Scientist: The target is the acetolactate synthase small subunit from Brevibacillus: MNEQTIQMMVVNHPATFIRILGVYSRRGIRIDRMSINRADQQHLSNVRITVQCDSSMIDQLIKQLAKQIDVINVFKCSDRNIASKNNNQTKE

The starting nanobody, numbered sequentially like the target, is: EVQLVESGGGLVQPGGSLTLSCAASGSTSGINTMAWYRQAPGKKRELVAGITRGGSTFYADSVKGRFTISRDNAKNSVYLQMNSLRAEDTAVYYCAVSYKYSDPRWHWGQGTLVTVSS

Co-folded model of the target and the binder:
């Protein structure tokens, strides 16, 4: 089991967050960290969730998250790259 | 590699209308969301409108009721109908696309200038 971070862009609707957390809860996955940051896009949010899971479980989780209504995109990212990635994208 | 080509920008009087178009080519498989952003001089690039492959739309509050986004999935194209244009809508408008899974970045076109002026 490894620490894995999933990042999503979502429509900022209250039911969206409950559905996302339900995916983790139904699979019994412990959440180590969660952040929700309003994106510069109106009504959109960046959601980052850090969990302990193996590679097969993370792929299944990503597929289930991608099915949730109002999830625009979803991808695995390393814990190390979260802050650096945002800064790099802003400069570009 | 995806290429985005915007068109339809120009000079228009306040209260006027324009339609922006953007065609995606190249690596278009897996595009989920197509969007328009804009950037006025000295300001940060901001979201104007977006539309998912399934047709769900979202808009900046400043353009709701005036702008309409649509897409043609067969042509990999997105359109922005801009009505009741105001001086504050003057900006370079950028087409943007996002993939569902593998690429966290927005991919940008070169932009098309919209000037709203008497």

Colleague: All structures and binding outcomes here are computed rather than measured.

Scientist: Would F58V/K100S, in the binder's CDR2 and CDR3 loops, make binding weaker or stronger?

Colleague: Weaker, the prediction says. It removes an aromatic ring and a positive charge, but neither design has a reliable pose to show why that matters.

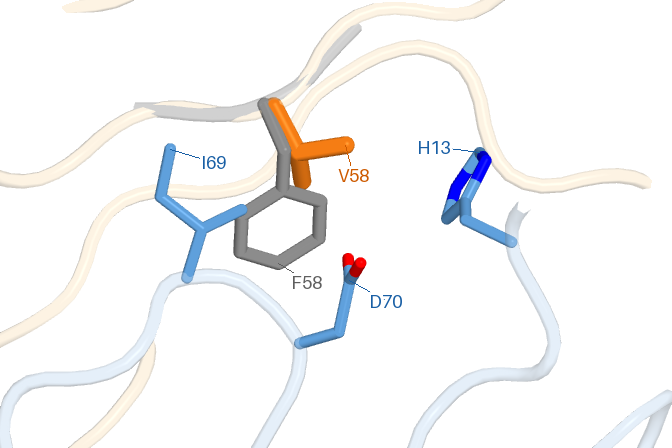
F58V near target His13, Ile69 and Asp70, with the old binder overlaid on the new pose (old side chain gray, new orange, target blue). Only one of the repeated predictions is pictured each time, with dashes for its possible hydrogen bonds; the text counts only contacts that most of the models share.

Scientist: Does K100T/Y101I, in CDR3, retain, exceed or fall short of the starting design's binding?

Colleague: It is predicted to retain it. Two beta-branched side chains leave the binder's placement unresolved.

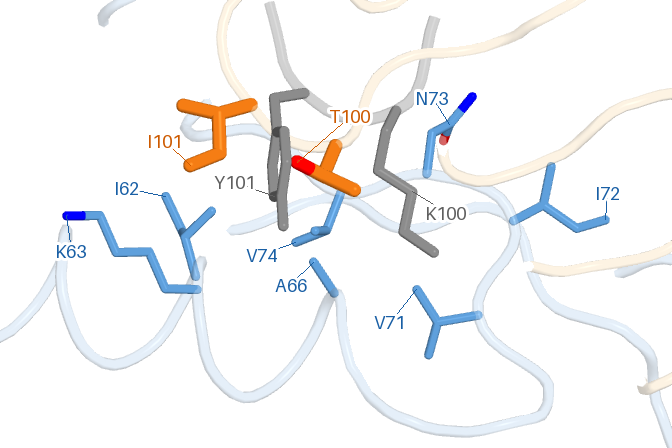
K100T/Y101I with target Ile62, Ala66 and Val74.

Scientist: Is binding worse or better with S56R/F58W, in CDR2?

Colleague: Neither; predicted binding is about unchanged. Both side chains grow, and still no dependable pose emerges.

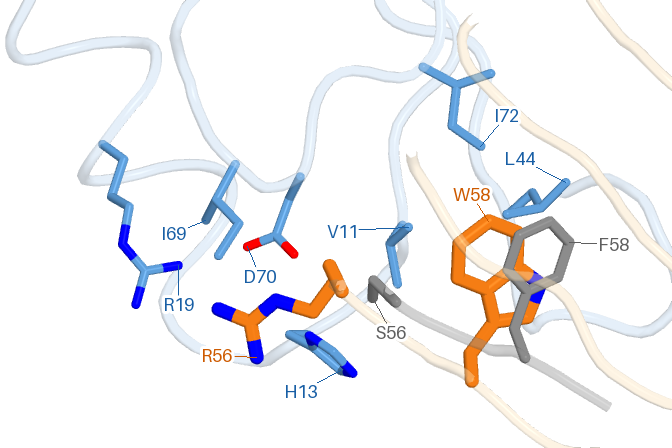
S56R/F58W with target Val11, His13, Leu44 and Asp70.

Scientist: Which binds more tightly, F58L/Y101W or the starting design?

Colleague: The starting design, by prediction. CDR2 loses a ring and CDR3 gets a larger one, but the docking is too uncertain to explain the drop.

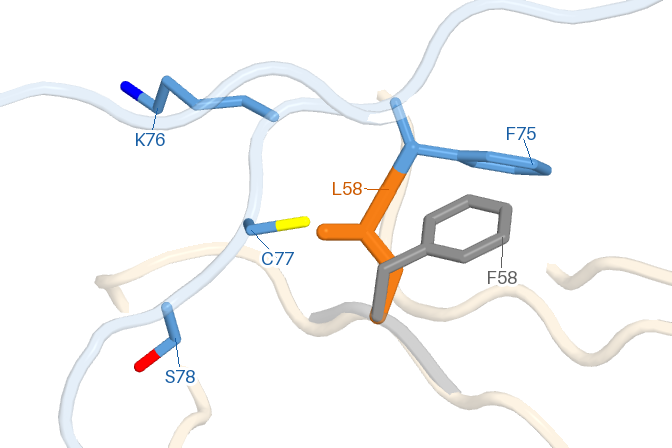
F58L near target Phe75 and Lys76, old binder overlaid on the new pose.

Scientist: Would the nanobody bind better or worse after K100T/Y101F?

Colleague: Neither; it is expected to be similar. A pose does emerge, with binder Phe101 against target Ile62 on a helix and binder Thr100 grazing target Val74. Without a gain, the starting design remains the current lead.

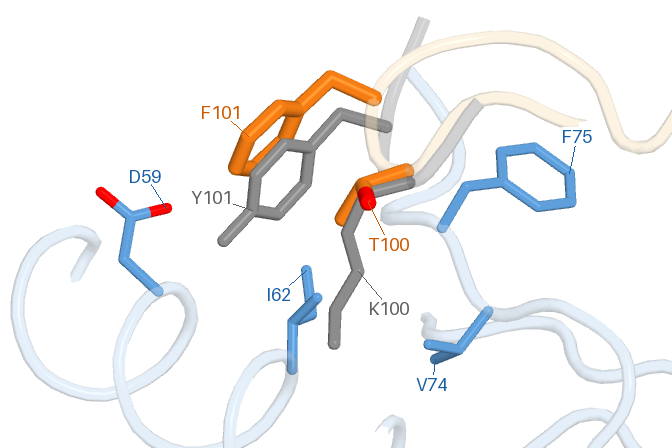
K100T/Y101F near target Ile62 and Val74, old binder overlaid on the new pose.

Scientist: Would Y101V/R105N, in CDR3, make binding weaker or stronger?

Colleague: Probably neither; the predictions are roughly equal. Shedding a ring and a charge leaves the binding mode uncertain.

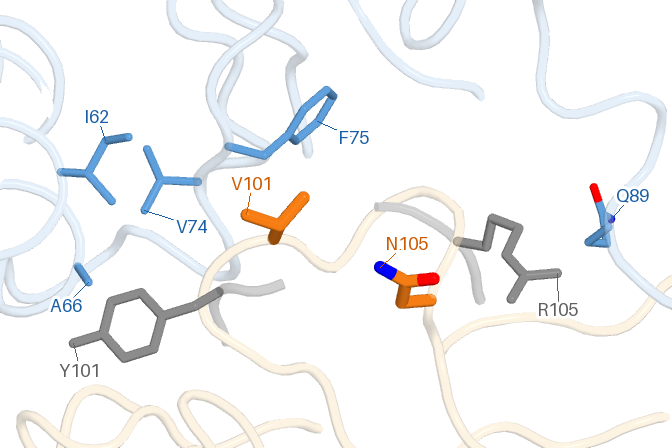
Y101V/R105N with target Ile62, Val74 and Phe75.

Scientist: Does Y101N/W106Q match, exceed or fall short of the current lead?

Colleague: It falls short in predicted binding. Two CDR3 aromatics become polar amides, possibly removing useful hydrophobic surface, though no trustworthy pose confirms that.

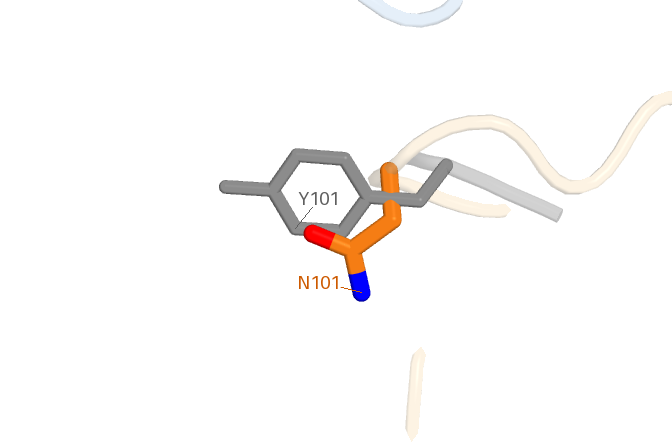
Y101N, old binder overlaid on the new pose, with no target residue close enough to draw.

Scientist: Is binding worse or better with G54R/T57R, in CDR2?

Colleague: Better, as modelled, and this becomes the current lead. There is now a defined pose, where binder Arg54 hydrogen-bonds to the backbone of target Lys67 and lies against that residue and Ile69. Arginine suits such a spot, having a hydrogen-donating tip on a long nonpolar stem. Binder Arg57 only brushes target Val11 and His13, but neither substitution is tested alone.

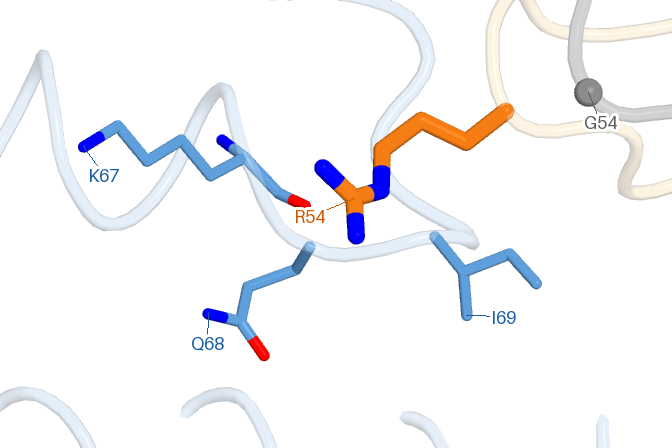
G54R with target Lys67, Gln68 and Ile69.

Scientist: Which binds more tightly, the CDR3 variant K100Y/P104Y or the current lead?

Colleague: The current lead, by prediction. Its Lys100 rests on target Ala66 and makes a backbone-to-backbone hydrogen bond with target Val74, while its Pro104 meets target Phe75. With two tyrosines the pose becomes uncertain, perhaps because the rings fit poorly.

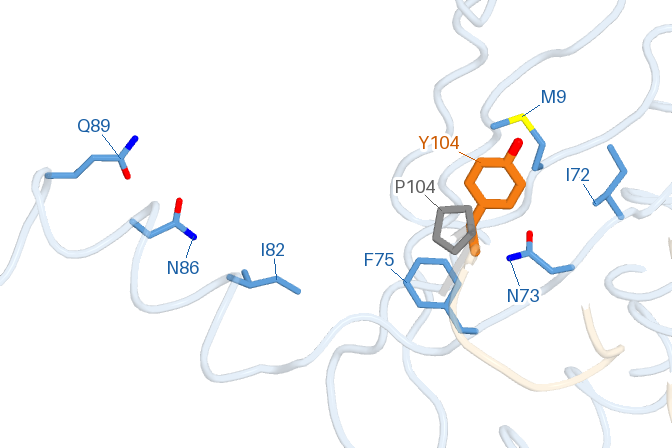
P104Y with target Met9, Asn73 and Phe75.

Scientist: Would it bind better or worse after K100V/P104E?

Colleague: Far better, the prediction says, so both are carried forward. Binder Val100 keeps lysine's contacts with target Ala66 and Val74. Binder Glu104 gives up proline's packing on target Phe75 and just grazes target Asn73. The contacts don't explain so large a gain, though valine's preference for extended backbones may help it pair with the target strand.

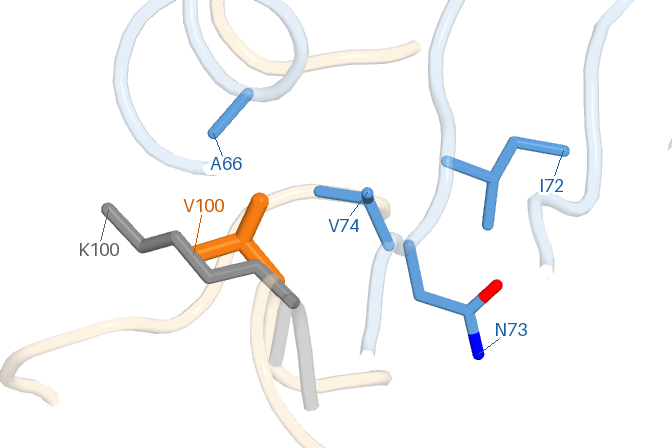
K100V with target Ala66 and Val74.

Scientist: Would S102L/E104Q, in CDR3, make binding weaker or stronger?

Colleague: Weaker is the prediction. Binder Ser102's backbone hydrogen bond to target Asn73 disappears, and leucine merely skims target Asn73 and Phe75. Binder Gln104 shifts from grazing target Asn73 to packing against target Met9, which apparently doesn't compensate.

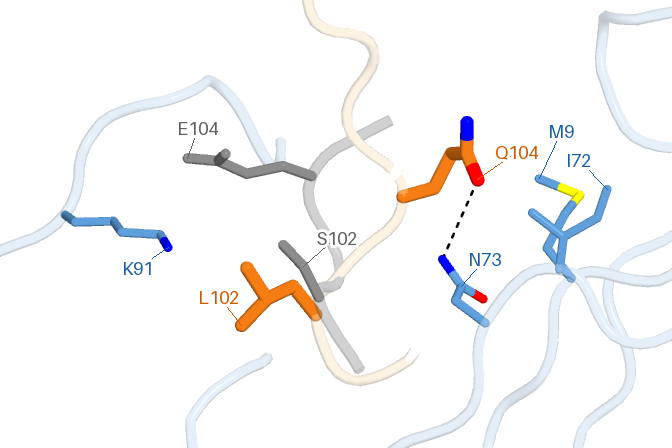
S102L/E104Q near target Met9 and Asn73, old binder overlaid on the new pose.

Scientist: Does I31L/R105S, in CDR1 and CDR3, retain, exceed or fall short of the current lead's binding?

Colleague: It is predicted to exceed it, and both substitutions stay. Neither position touches the target consistently before or after, so contacts offer no explanation. An effect on loop shape is possible.

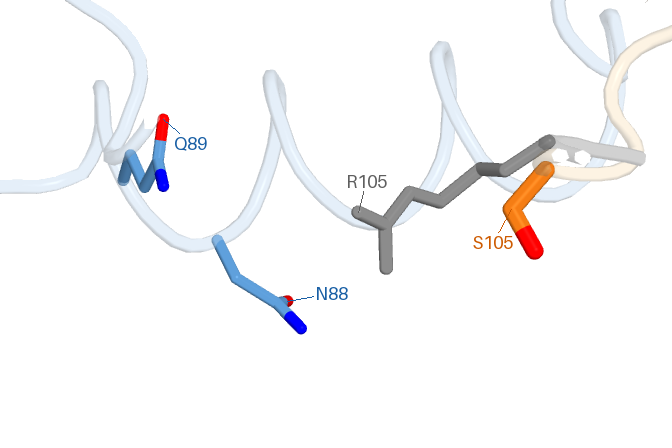
R105S with target Asn88 and Gln89.

Scientist: Is binding worse or better with R54E/E104Q?

Colleague: Worse, as modelled. Binder Glu54 loses arginine's hold on target Lys67 and Ile69. Binder Thr52 also loses its bond to target Ile69, and binder Ser56 its contacts with target His13 and Ile69, suggesting that glutamate unsettles CDR2. Binder Gln104 grazes target Asn73 as before, and new CDR3 contacts with target Ile72 and Met9 seem insufficient. Both variants carrying E104Q lose ground, so it may share the blame.

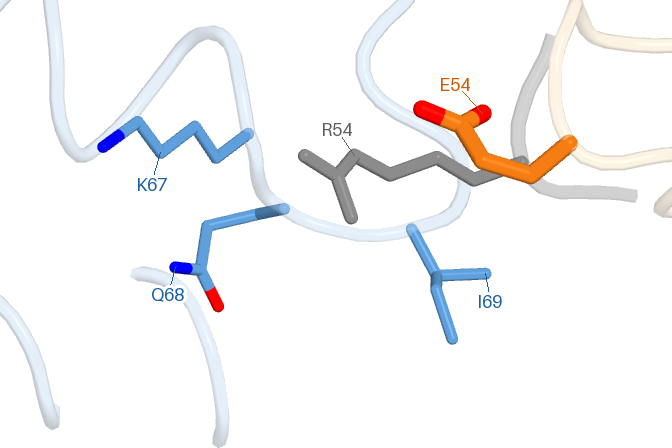
R54E with target Lys67, Gln68 and Ile69.

Scientist: Which binds more tightly, the CDR3 variant S98A/Y99F or the current lead?

Colleague: The variant, by prediction, and it becomes the current lead. As before, both positions lightly touch target Ile72, and position 99 also target Asn73. Each loses a hydroxyl, which may suit the nonpolar isoleucine. Elsewhere, binder Tyr59 gains a hydrogen bond from its backbone to target His43.

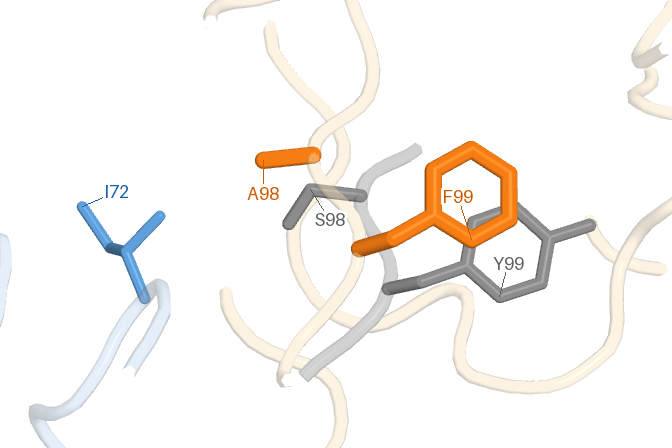
S98A/Y99F with target Ile72.

Scientist: Would it bind better or worse after T52I/V100N, in CDR2 and CDR3?

Colleague: Far worse, the prediction says. Binder Thr52 hydrogen-bonds to the backbone of target Ile69; isoleucine, lacking a hydroxyl, instead presses against target Asp70. Binder Asn100 keeps the backbone bond with target Val74 but leaves target Ala66. Binder Tyr101 gains packing on target Val74, yet binder Arg54 loses its packing and binder Ser56 its bond to target His13. Either substitution could be responsible.

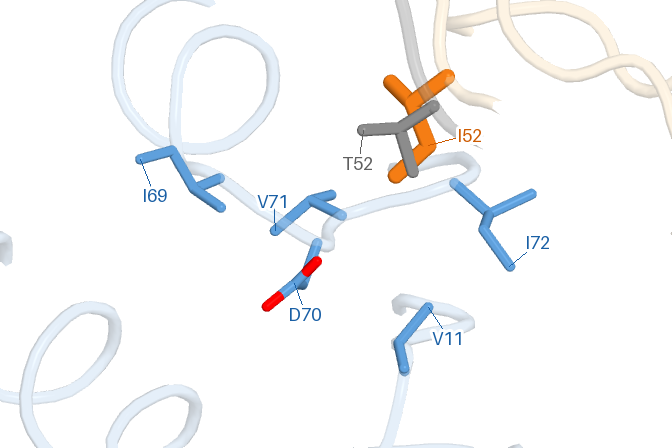
T52I with target Ile69 and Asp70.

Scientist: Would R54G/D103E make binding weaker or stronger?

Colleague: Probably neither; the predictions are roughly equal, so the current lead stands. Binder Gly54 loses target Lys67 and only brushes target Ile69. In CDR3, Glu103 stays against target Phe75 and trades packing on target Lys85 for a hydrogen bond to target Asn81. So the arginine may be dispensable, or the glutamate may offset its loss.

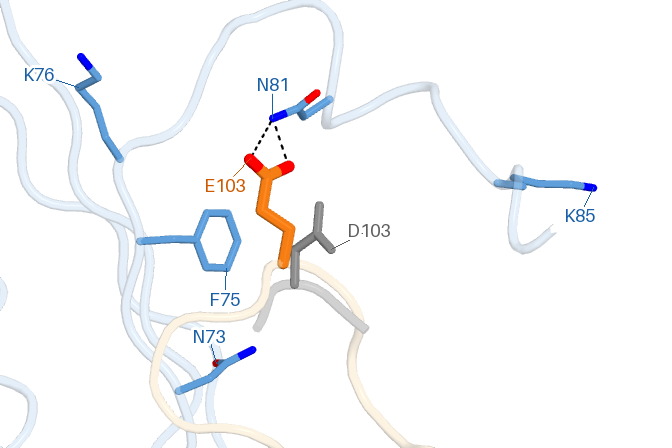
D103E with target Phe75, Asn81 and Lys85.

Scientist: Does A98W/V100S match, exceed or fall short of the current lead?

Colleague: It falls far short in predicted binding. Binder Trp98 covers target Met9, Ile72 and Asn73, much more than alanine does, while binder Ser100 keeps the backbone bond but loses target Ala66. Hydrogen bonds from binder Asn32 and Tyr59 to target Ile72 and His43 also vanish. The big ring may displace its neighbours, and serine may be too small and polar.

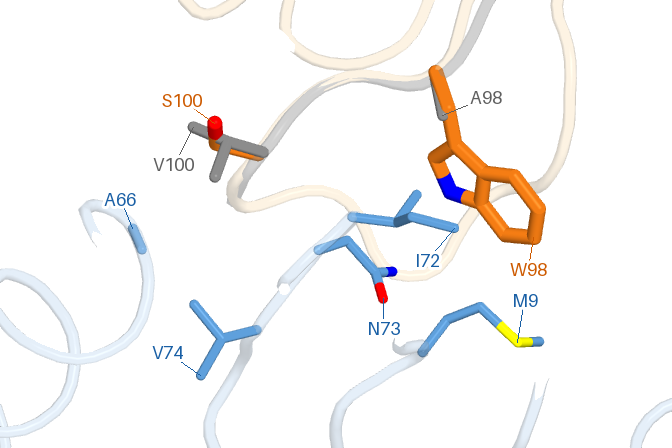
A98W/V100S with target Met9, Ala66, Ile72 and Val74.

Scientist: Is binding worse or better with V100I/E104P?

Colleague: Neither; predicted binding is about unchanged, and the current lead stays. Binder Ile100 keeps valine's contacts and, like binder Tyr101, adds packing on target Val74. Binder Pro104 returns to target Phe75, while binder Tyr59 loses its bond to target His43. Tolerance of proline hints that position 100 matters more in the K100V/P104E gain, without isolating it.

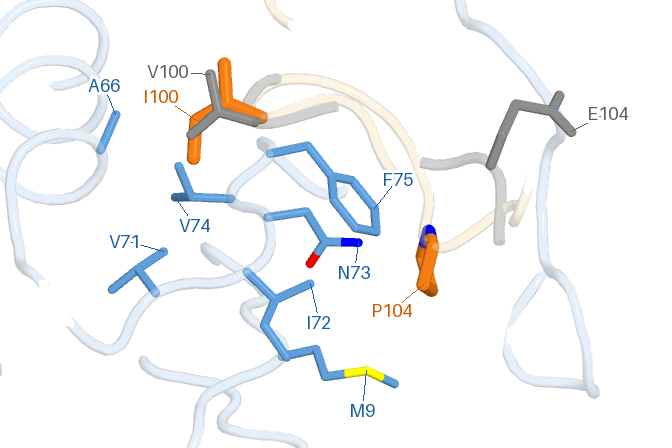
V100I/E104P with target Ala66, Val74 and Phe75.

Scientist: Which design is best overall?

Colleague: The one carrying I31L/G54R/T57R/S98A/Y99F/K100V/P104E/R105S, which has a confidently modelled interface and is predicted to bind far better than the start: EVQLVESGGGLVQPGGSLTLSCAASGSTSGLNTMAWYRQAPGKKRELVAGITRRGSRFYADSVKGRFTISRDNAKNSVYLQMNSLRAEDTAVYYCAVAFVYSDESWHWGQGTLVTVSS

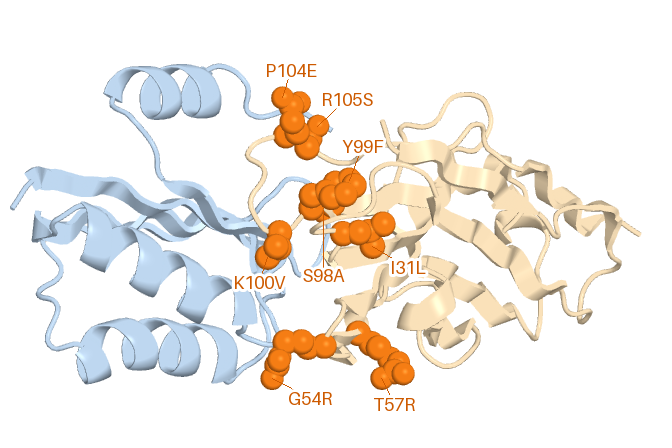
The final complex, target pale blue and binder pale orange, with side chains that differ from the start as orange spheres.

Scientist: What does this target want from a binder?

Colleague: The predictions favor a CDR3 that pairs with the target strand at Val74. Binder position 100 does best with a branched hydrophobic residue, valine or isoleucine, reaching target Ala66. Beside it, binder Tyr101 covers the target helix at Ile62 and Ala66, binder Ser102 bonds through its backbone to target Asn73, and an acidic residue at binder position 103 lies against target Phe75.

They also favor small hydrogen-bonding side chains, binder Asn32, Thr52 and Ser56, along the target stretch from Ile69 to Ile72, with arginine or glycine acceptable at binder position 54. Binder Phe58 supplies a ring against target Val11 and Leu44, while framework residues Tyr37, Leu47 and Asp61 engage the target loop bearing Gln41 and His43.

In the binder, they argue against serine, asparagine or tyrosine at 100, tryptophan at 98, glutamate at 54, and hydrophobic replacements at 52 or 102. Each warning rests on paired substitutions, so individual blame remains an inference.